Researcher: The target is a PEP-CTERM sorting domain-containing protein from Duganella: MAALLSATASAANQQYHLSYTSSSLYGGSPWVVEADFTGQSEGDLIRQLQFSSLKIGGTSINSIDSAVPMYGDFGEAILSFSGKSNDFWLYGRQGAGVSASLRSYTAEAGREPDQLNAVLYFANGDGSTDEVGLSDFNLNASWTVTAVPEPETYTMLLLGLGTIILRGRRGKK

The starting design is a 74-residue minibinder: SNLSPKQQKFLKDLKVHGQRDIILESLKYMKRKGRSEEKIREHAKLLVKMLAFDYGLSDEEIEEVVDEIMKEVQ

Predicted complex (target, then binder):
């Protein structure tokens, strides 16, 4: 009993993948937004967001700060499975001079004119910054949030928790 | 005028990149919802810390920038 409760507690946060294809175009093409993050689901809402990767229009961002809420309706940053209860803003960077912002607010209709905004910033050596971005007034149906199974290594660890893993003690068990 | 060059650049960039109005609307929304001044200020600090991390601002400089932003919410 205690071991099962402990295993349940250690799996409290889940891994998720976000995929979204913009309605707005940049250079004649939509942007694809993809992100990997962990969080704790509660119905349609995902709380305790921690992003590990972000890809906007083909540009990868792998150093991402903790997400903050845009308006704080839920007391913390929220990403929803449906996309209809979002309240988050995140910022990240990829090496010298490249950074990105992704934000989405949908929890109250009409409060934010753009339901999703994504921007890449490219710093120049002279202190100036170029920006390339897009906004969708309405979040479209391509908004997809899926649970990602834990890597096979962790799955095998969990399956073998009480029986298989023997650290340096062959034949003792 | 009492702000350092780094603080002034950050506040200018917030305006140029269109982030200032979003921050202000968020804070004014929280005020309309009856959130305390303390909670509104803490939210402003979270937003500033997120957006300013490449500007080399000290904690004191961040507090001063937040004070400037909070003047616009009153």
């Amino acid at each position: 009993m205690a071991a099962l409760l402990s295993a349940t507690a250690s799996a409290a946060n889940q891994q998720y993948h976000l995929s979204y294809t913009s309605s707005s175009l940049y250079g004649g093409s939509p942007w694809v937004v993809e992100a990997d993050f962990t969080g704790q689901s509660e119905g349609d809402l995902i709380r305790q967001l921690q992003f590990s990767s972000l890809k906007i229009g083909g540009t990868s961002i792998n150093s991402i700060d903790s997400a903050v809420p845009m308006y704080g309706d839920f007391g913390e940053a929220i990403l929803s499975f449906s996309g209809k209860s979002n309240d988050f803003w995140l910022y990240g960077r990829q090496g010298a001079g490249v950074s990105a912002s992704l934000r989405s607010y949908t929890a109250e209709a009409g409060r934010e004119p753009d339901q999703l905004n994504a921007v890449l910033y490219f710093a120049n050596g002279d202190g100036s910054t170029d920006e390339v971005g897009l906004s969708d007034f309405n979040l479209n149906a391509s908004w997809t949030v899926t649970a990602v199974p834990e890597p096979e290594t962790y799955t095998m660890l969990l399956l073998g928790l009480g029986t298989i893993i023997l650290r340096g003690r062959r034949g003792k068990k | 005028s009492n702000l350092s060059p780094k603080q002034q650049k950050f506040l200018k960039d917030l305006k140029v990149h269109g982030q200032r109005d979003i921050i202000l609307e968020s804070l004014k929304y929280m005020k309309r919802k009856g959130r305390s001044e303390e909670k509104i200020r803490e939210h402003a600090k979270l937003l500033v810390k997120m957006l300013a991390f490449d500007y080399g601002l000290s904690d004191e400089e961040i507090e001063e920038v937040v004070d400037e932003i909070m003047k616009e919410v009153q």

Where does it sit?

Modeller: Across target strands bearing Trp89, Tyr91, Arg93 and Tyr121, and loops around Asp65 to Asp73 and Glu108 to Glu112. All structures and binding effects here are computed, with none tested experimentally.

Researcher: The first round is R32Y. Binder Arg32, in helix 2, lies near the target's similarly charged Arg111. Would this hurt the binder's grip?

Modeller: Yes, predicted binding weakens. Tyr32 finds no lasting partner, and binder Phe53 loses target Asp65. The contacts leave it unclear why removing a likely repulsion fails to help.

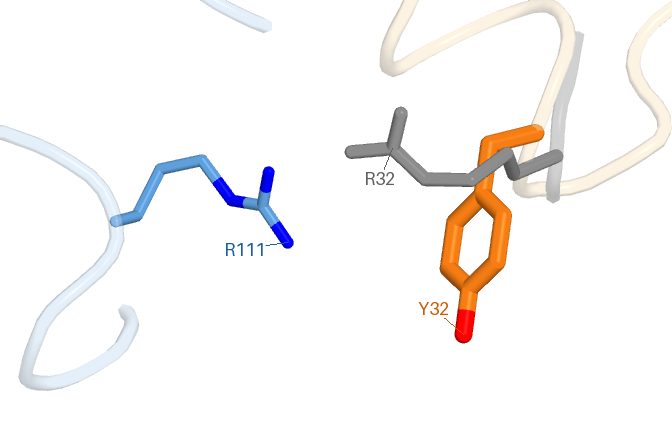
R32Y beside target Arg111, with the old side chain gray, the new one orange and target residues blue. In every panel, a dashed line is a polar contact in that particular model; some don't hold up in repeat predictions, and the text doesn't count them.

Researcher: Binder Tyr29, in helix 2, lies against target Tyr71 and Arg111 and hydrogen-bonds to Asp73 and Glu108. Binder Arg35, in a loop, bonds to target Gly72's backbone. Does Y29E+R35Y strengthen binding?

Modeller: No, predicted binding gets far weaker, with no reliable placement. Glutamate may be repelled by those acidic neighbours, but either edit could be responsible.

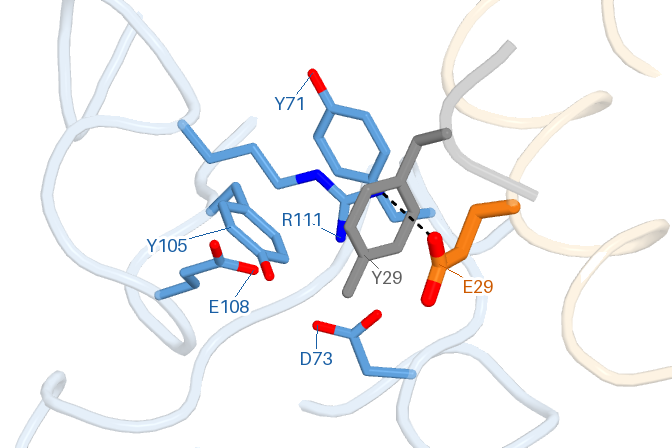
Y29E with target Tyr71, Asp73, Glu108 and Arg111.

Researcher: Consider E25L+D54W. Binder Glu25, in helix 2, touches target Tyr71, while binder loop residue Asp54 forms a salt bridge with target Arg93. Does this raise, lower or preserve binding?

Modeller: It preserves predicted binding, and is not kept. Leu25 meets target Met70 and Glu112. Trp54 lies along target Ala96 to Ser99, hydrogen-bonding to Tyr91 and Ser99. These gains may offset the lost bridge.

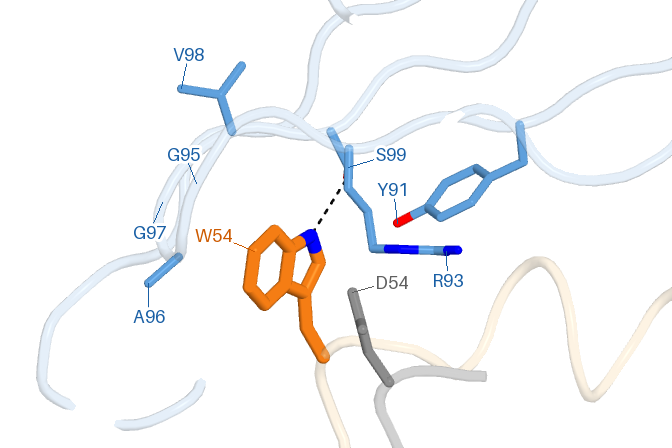
D54W with target Tyr91, Arg93 and Gly95 to Ser99.

Researcher: Binder Ser26, in helix 2, touches target Tyr71 and hydrogen-bonds to Met70's backbone. Binder His43, in helix 3, bonds to the target backbone at Pro69 and Met70. Claim: S26A+H43R binds about as well as the start. True or false?

Modeller: False; it is predicted to bind far worse, with no dependable bound arrangement. Alanine lacks serine's hydroxyl and arginine is longer than histidine, so either might upset those bonds.

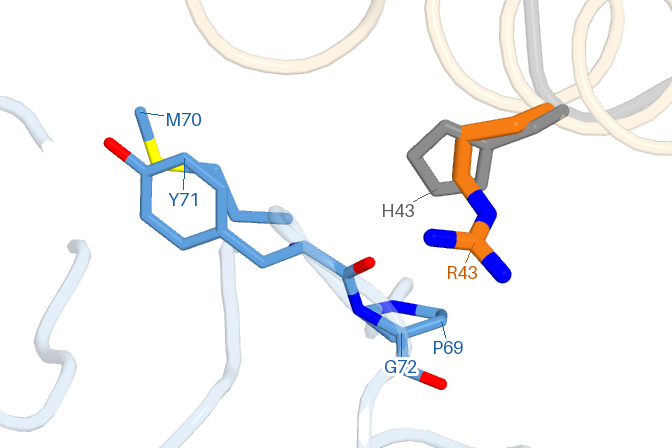
H43R with target Pro69, Met70, Tyr71 and Gly72.

Researcher: R35K+D54H replaces the binder's links to target Gly72 and Arg93. Would it hurt the grip?

Modeller: Yes, modelled binding weakens greatly. Lys35 has no stable contact, and His54 trades the salt bridge for a hydrogen bond to target Ser99. Losing both original links probably outweighs that bond and a new one from binder Lys9 to target Gly127.

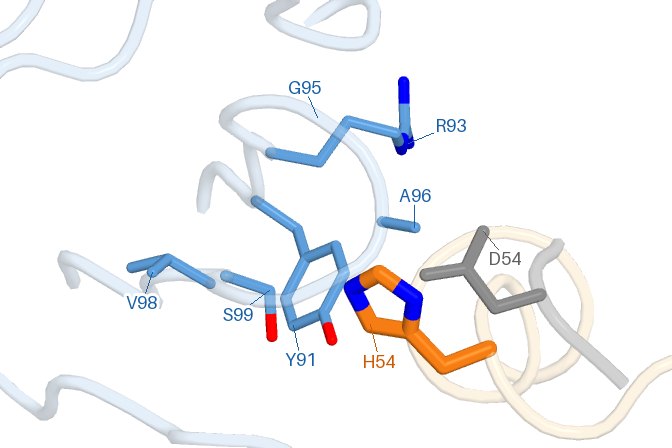
D54H with target Tyr91, Arg93 and Ser99.

Researcher: Binder loop residue Phe53 rests against target Asp65 and Arg93, beside the Asp54 bridge. Does F53Q+D54W strengthen binding?

Modeller: No, predicted binding gets weaker. Gln53 hydrogen-bonds to target Asp65 and Arg93, while Trp54 touches Arg93, Ala96 and Ser99. Here the new contacts apparently cannot repay the missing salt bridge.

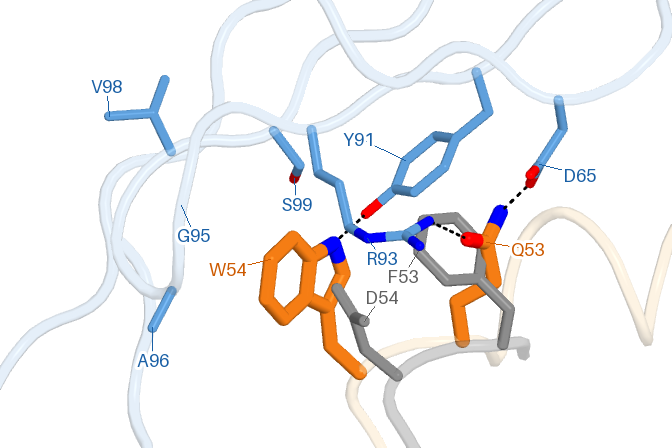
F53Q+D54W with target Asp65, Tyr91, Arg93 and Ser99.

Researcher: Consider Y29K+M50V. Binder Tyr29 spans the target loops, and binder Met50, in helix 3, nestles among target Val68, Trp89, Leu90 and Tyr91. Does binding rise, fall or hold?

Modeller: It falls sharply in the prediction, leaving the binder's position uncertain. Losing the aromatic ring or shortening the hydrophobic side chain could each undermine packing.

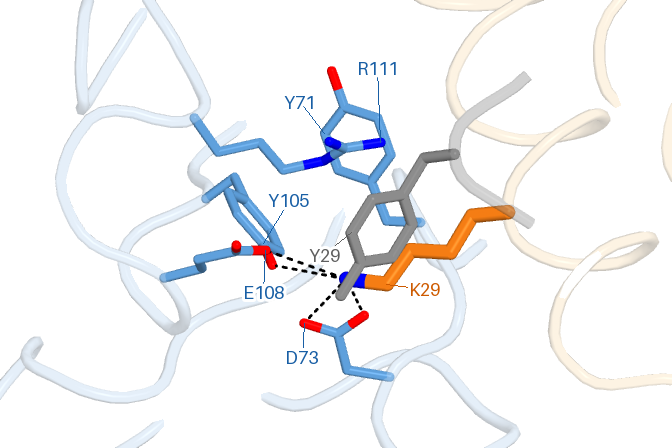
Y29K with target Tyr71, Asp73, Glu108 and Arg111.

Researcher: Y29Q changes only that tyrosine beside target Tyr71. Claim: it and the start bind about equally. True or false?

Modeller: False; predicted binding is far worse, with no convincing placement. Glutamine can hydrogen-bond too, so tyrosine's ring and reach probably matter.

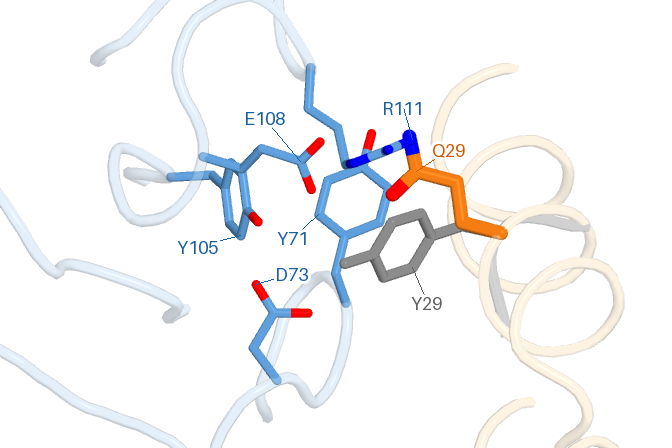
Y29Q, laid onto the earlier design's pose, with target Tyr71, Asp73, Glu108 and Arg111.

Researcher: F53K replaces the ring lying against target Asp65 and Arg93. Would it hurt the grip?

Modeller: No, it improves predicted binding and becomes the best design so far. Lys53 keeps both contacts and adds a salt bridge to Asp65, so complementary charge is the likely reason. Binder Lys9 also bonds to target Gly127's backbone.

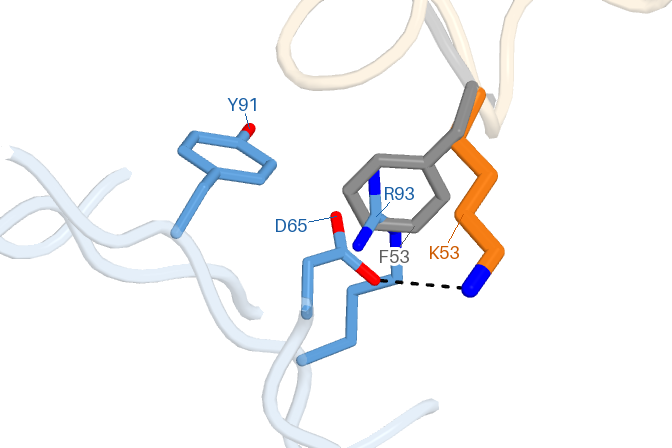
F53K with target Asp65, Tyr91 and Arg93.

Researcher: With F53K carried forward, R35V replaces the arginine bonded to target Gly72. Does it strengthen binding?

Modeller: No, modelled binding gets weaker. Valine makes no persistent contact, probably because its short side chain cannot donate that hydrogen bond. Binder Tyr29 also switches its bond from target Asp73 to Glu108.

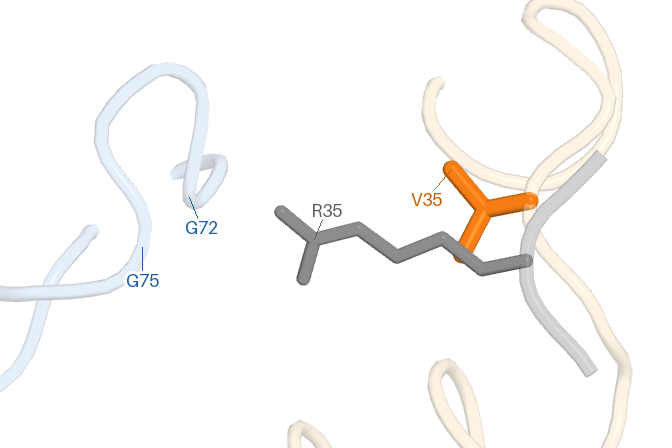
R35V with target Gly72 and Gly75.

Researcher: Consider H17K+H43R. Binder His17, in helix 1, touches target Tyr121 and Thr129 and hydrogen-bonds to Glu131. Binder His43 bonds to target Pro69's backbone. Is binding raised, lowered or preserved?

Modeller: Preserved, by prediction, and neither edit is kept. Lys17 retains only Tyr121, while Arg43 maintains the backbone bond. That casts suspicion on S26A in the earlier pairing, although the backgrounds differ.

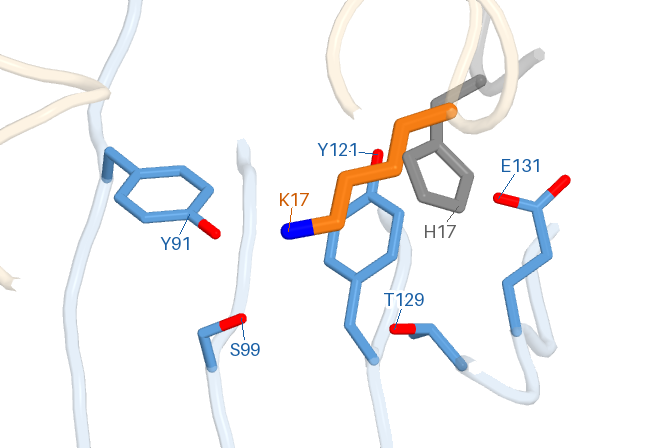
H17K with target Tyr121, Thr129 and Glu131.

Researcher: Binder Ile22, in helix 2, leans on target Trp89 and Arg103. Does I22P strengthen binding?

Modeller: No, predicted binding weakens. Proline keeps both partners, but the binder loses its Lys9 bond to target Gly127, its His17 bond to Glu131 and its Leu46 contact with Val68. Proline's constrained backbone may shift the helices.

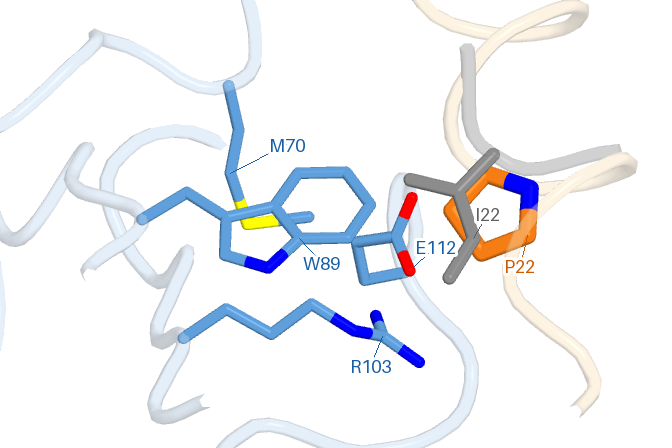
I22P with target Met70, Trp89, Arg103 and Glu112.

Researcher: H17K+L46K changes the histidine by target Tyr121 and the helix 3 leucine touching target Val68. Claim: it matches the best design so far. True or false?

Modeller: True, predicted binding is about equal, and the pair is not adopted. Lys17 touches Tyr121 and Lys46 still meets Val68, perhaps because lysine's hydrocarbon stem can stand in for leucine.

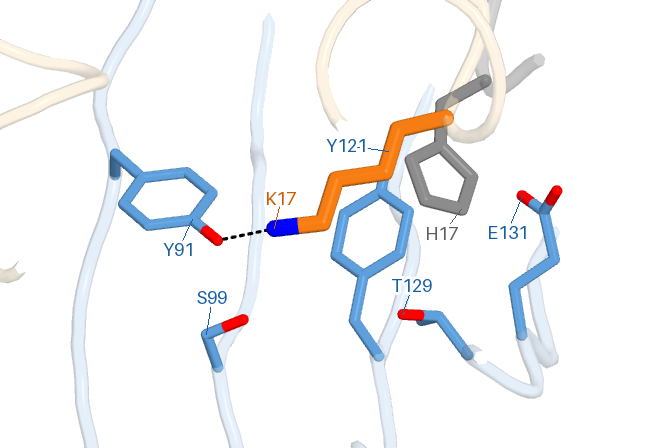
H17K with target Tyr91, Tyr121, Thr129 and Glu131.

Researcher: S26L+K53R alters the serine bonded to target Met70 and the lysine paired with target Asp65. Would it hurt the grip?

Modeller: Yes, predicted binding drops steeply, with no trustworthy pose. Arginine keeps the charge, whereas leucine adds bulk and removes a hydroxyl. S26L is therefore the likelier cause, though it is not isolated.

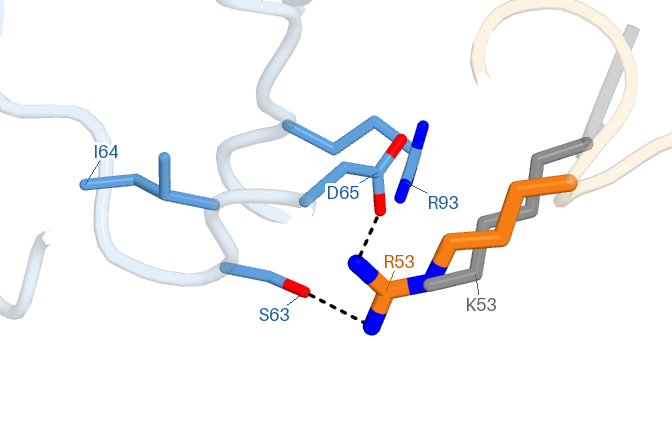
K53R with target Ser63, Ile64, Asp65 and Arg93.

Researcher: Binder Glu25 touches target Tyr71, and binder Leu47, in helix 3, touches target Trp89. Does E25D+L47M strengthen binding?

Modeller: Yes, modelled binding strengthens, and both edits carry forward. Asp25 hydrogen-bonds to Tyr71 and forms a salt bridge with target Arg111. Met47 reaches target Met70 as well as Trp89. A better-placed charge, broader packing or both could explain the gain.

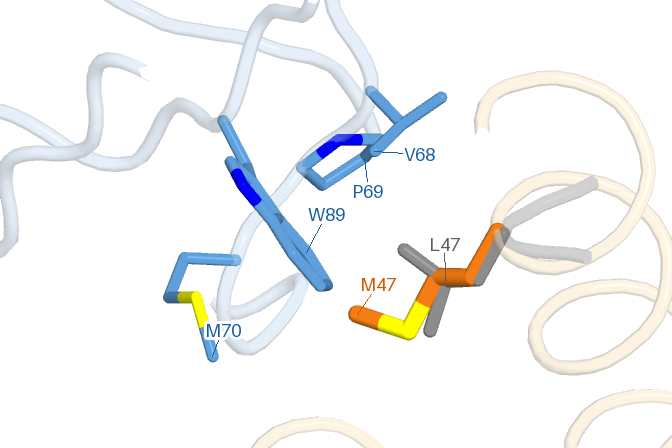
L47M with target Val68, Pro69, Met70 and Trp89.

Researcher: Consider I23T+Y29R. Binder Ile23, in helix 2, rests on target Trp89, while Tyr29 contacts target Tyr71, Asp73, Glu108 and Arg111. Does this raise, lower or preserve binding?

Modeller: It lowers predicted binding. Thr23 only grazes Trp89. Arg29 gains a salt bridge to Asp73 and a bond to target Thr106's backbone, but loses Arg111. Reduced packing may outweigh the polar gains.

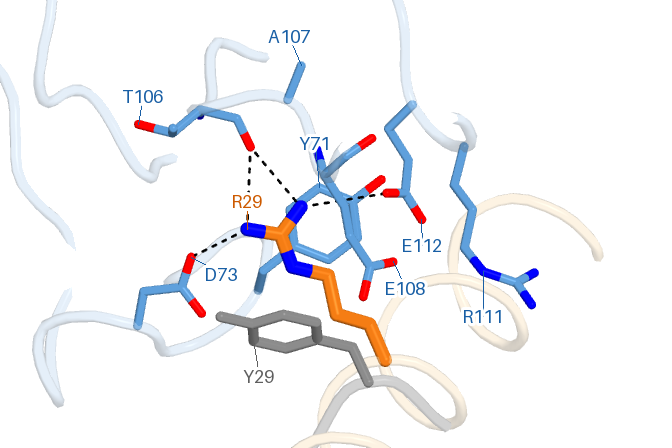
Y29R with target Tyr71, Asp73, Thr106, Glu108 and Arg111.

Researcher: Binder Ile22 and Met47 both now touch target Met70 and Trp89, and Ile22 also meets Arg103. Claim: I22P+M47F and the best design so far bind about equally. True or false?

Modeller: False; the variant is predicted to bind better and is kept. Phe47 adds target Val68, and Pro22 trades Met70 for target Glu112. Binder Asp25 loses its salt bridge but bonds to Glu112's backbone, and binder Arg32 no longer crowds target Arg111. Since I22P alone hurts in an earlier background, the ring may supply the gain by filling a hydrophobic patch, or proline may suit its new surroundings.

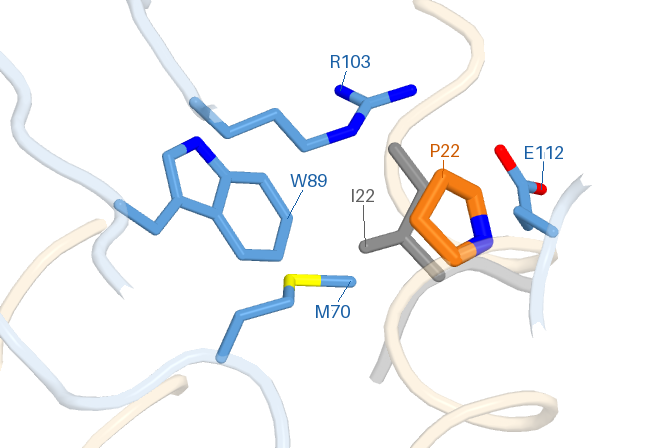
I22P with target Met70, Trp89, Arg103 and Glu112.

Researcher: Which design is best overall?

Modeller: The one carrying I22P+E25D+L47F+F53K, predicted to bind far better than the start: SNLSPKQQKFLKDLKVHGQRDPILDSLKYMKRKGRSEEKIREHAKLFVKMLAKDYGLSDEEIEEVVDEIMKEVQ

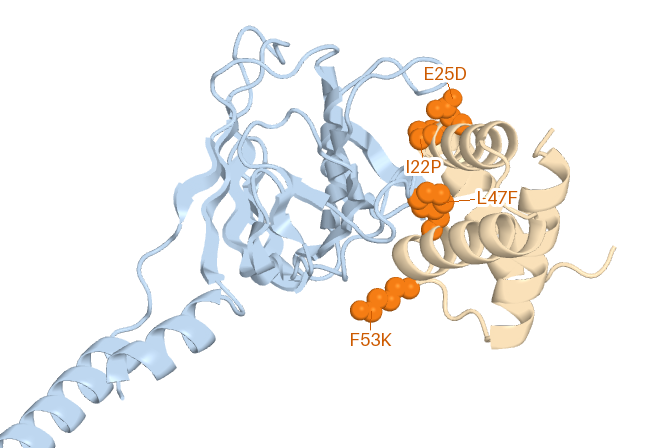
The final complex, with the target pale blue, the binder pale orange and side chains that differ from the start as orange spheres.

Researcher: What does this target want from a binder?

Modeller: The predictions favor hydrophobic cover over target Val68, Met70, Trp89 and Tyr91, supplied by binder Pro22, Ile23, Phe47, Met50 and Leu51. For the target loops, they favor tyrosine at binder position 29, a small hydroxyl side chain at 26, arginine at 35 and a hydrogen-bond donor at 43, with Asp25 bonding to target Tyr71. They also favor matched charges: binder Lys53 against target Asp65, and binder Asp54 against target Arg93.

Binder positions 17 and 46 appear to tolerate lysine. The predictions argue against replacing Tyr29 or Arg35, or putting tyrosine at 32. Less certainly, because the evidence comes from paired edits, they discourage changing Ser26 or shrinking Ile23 and Met50.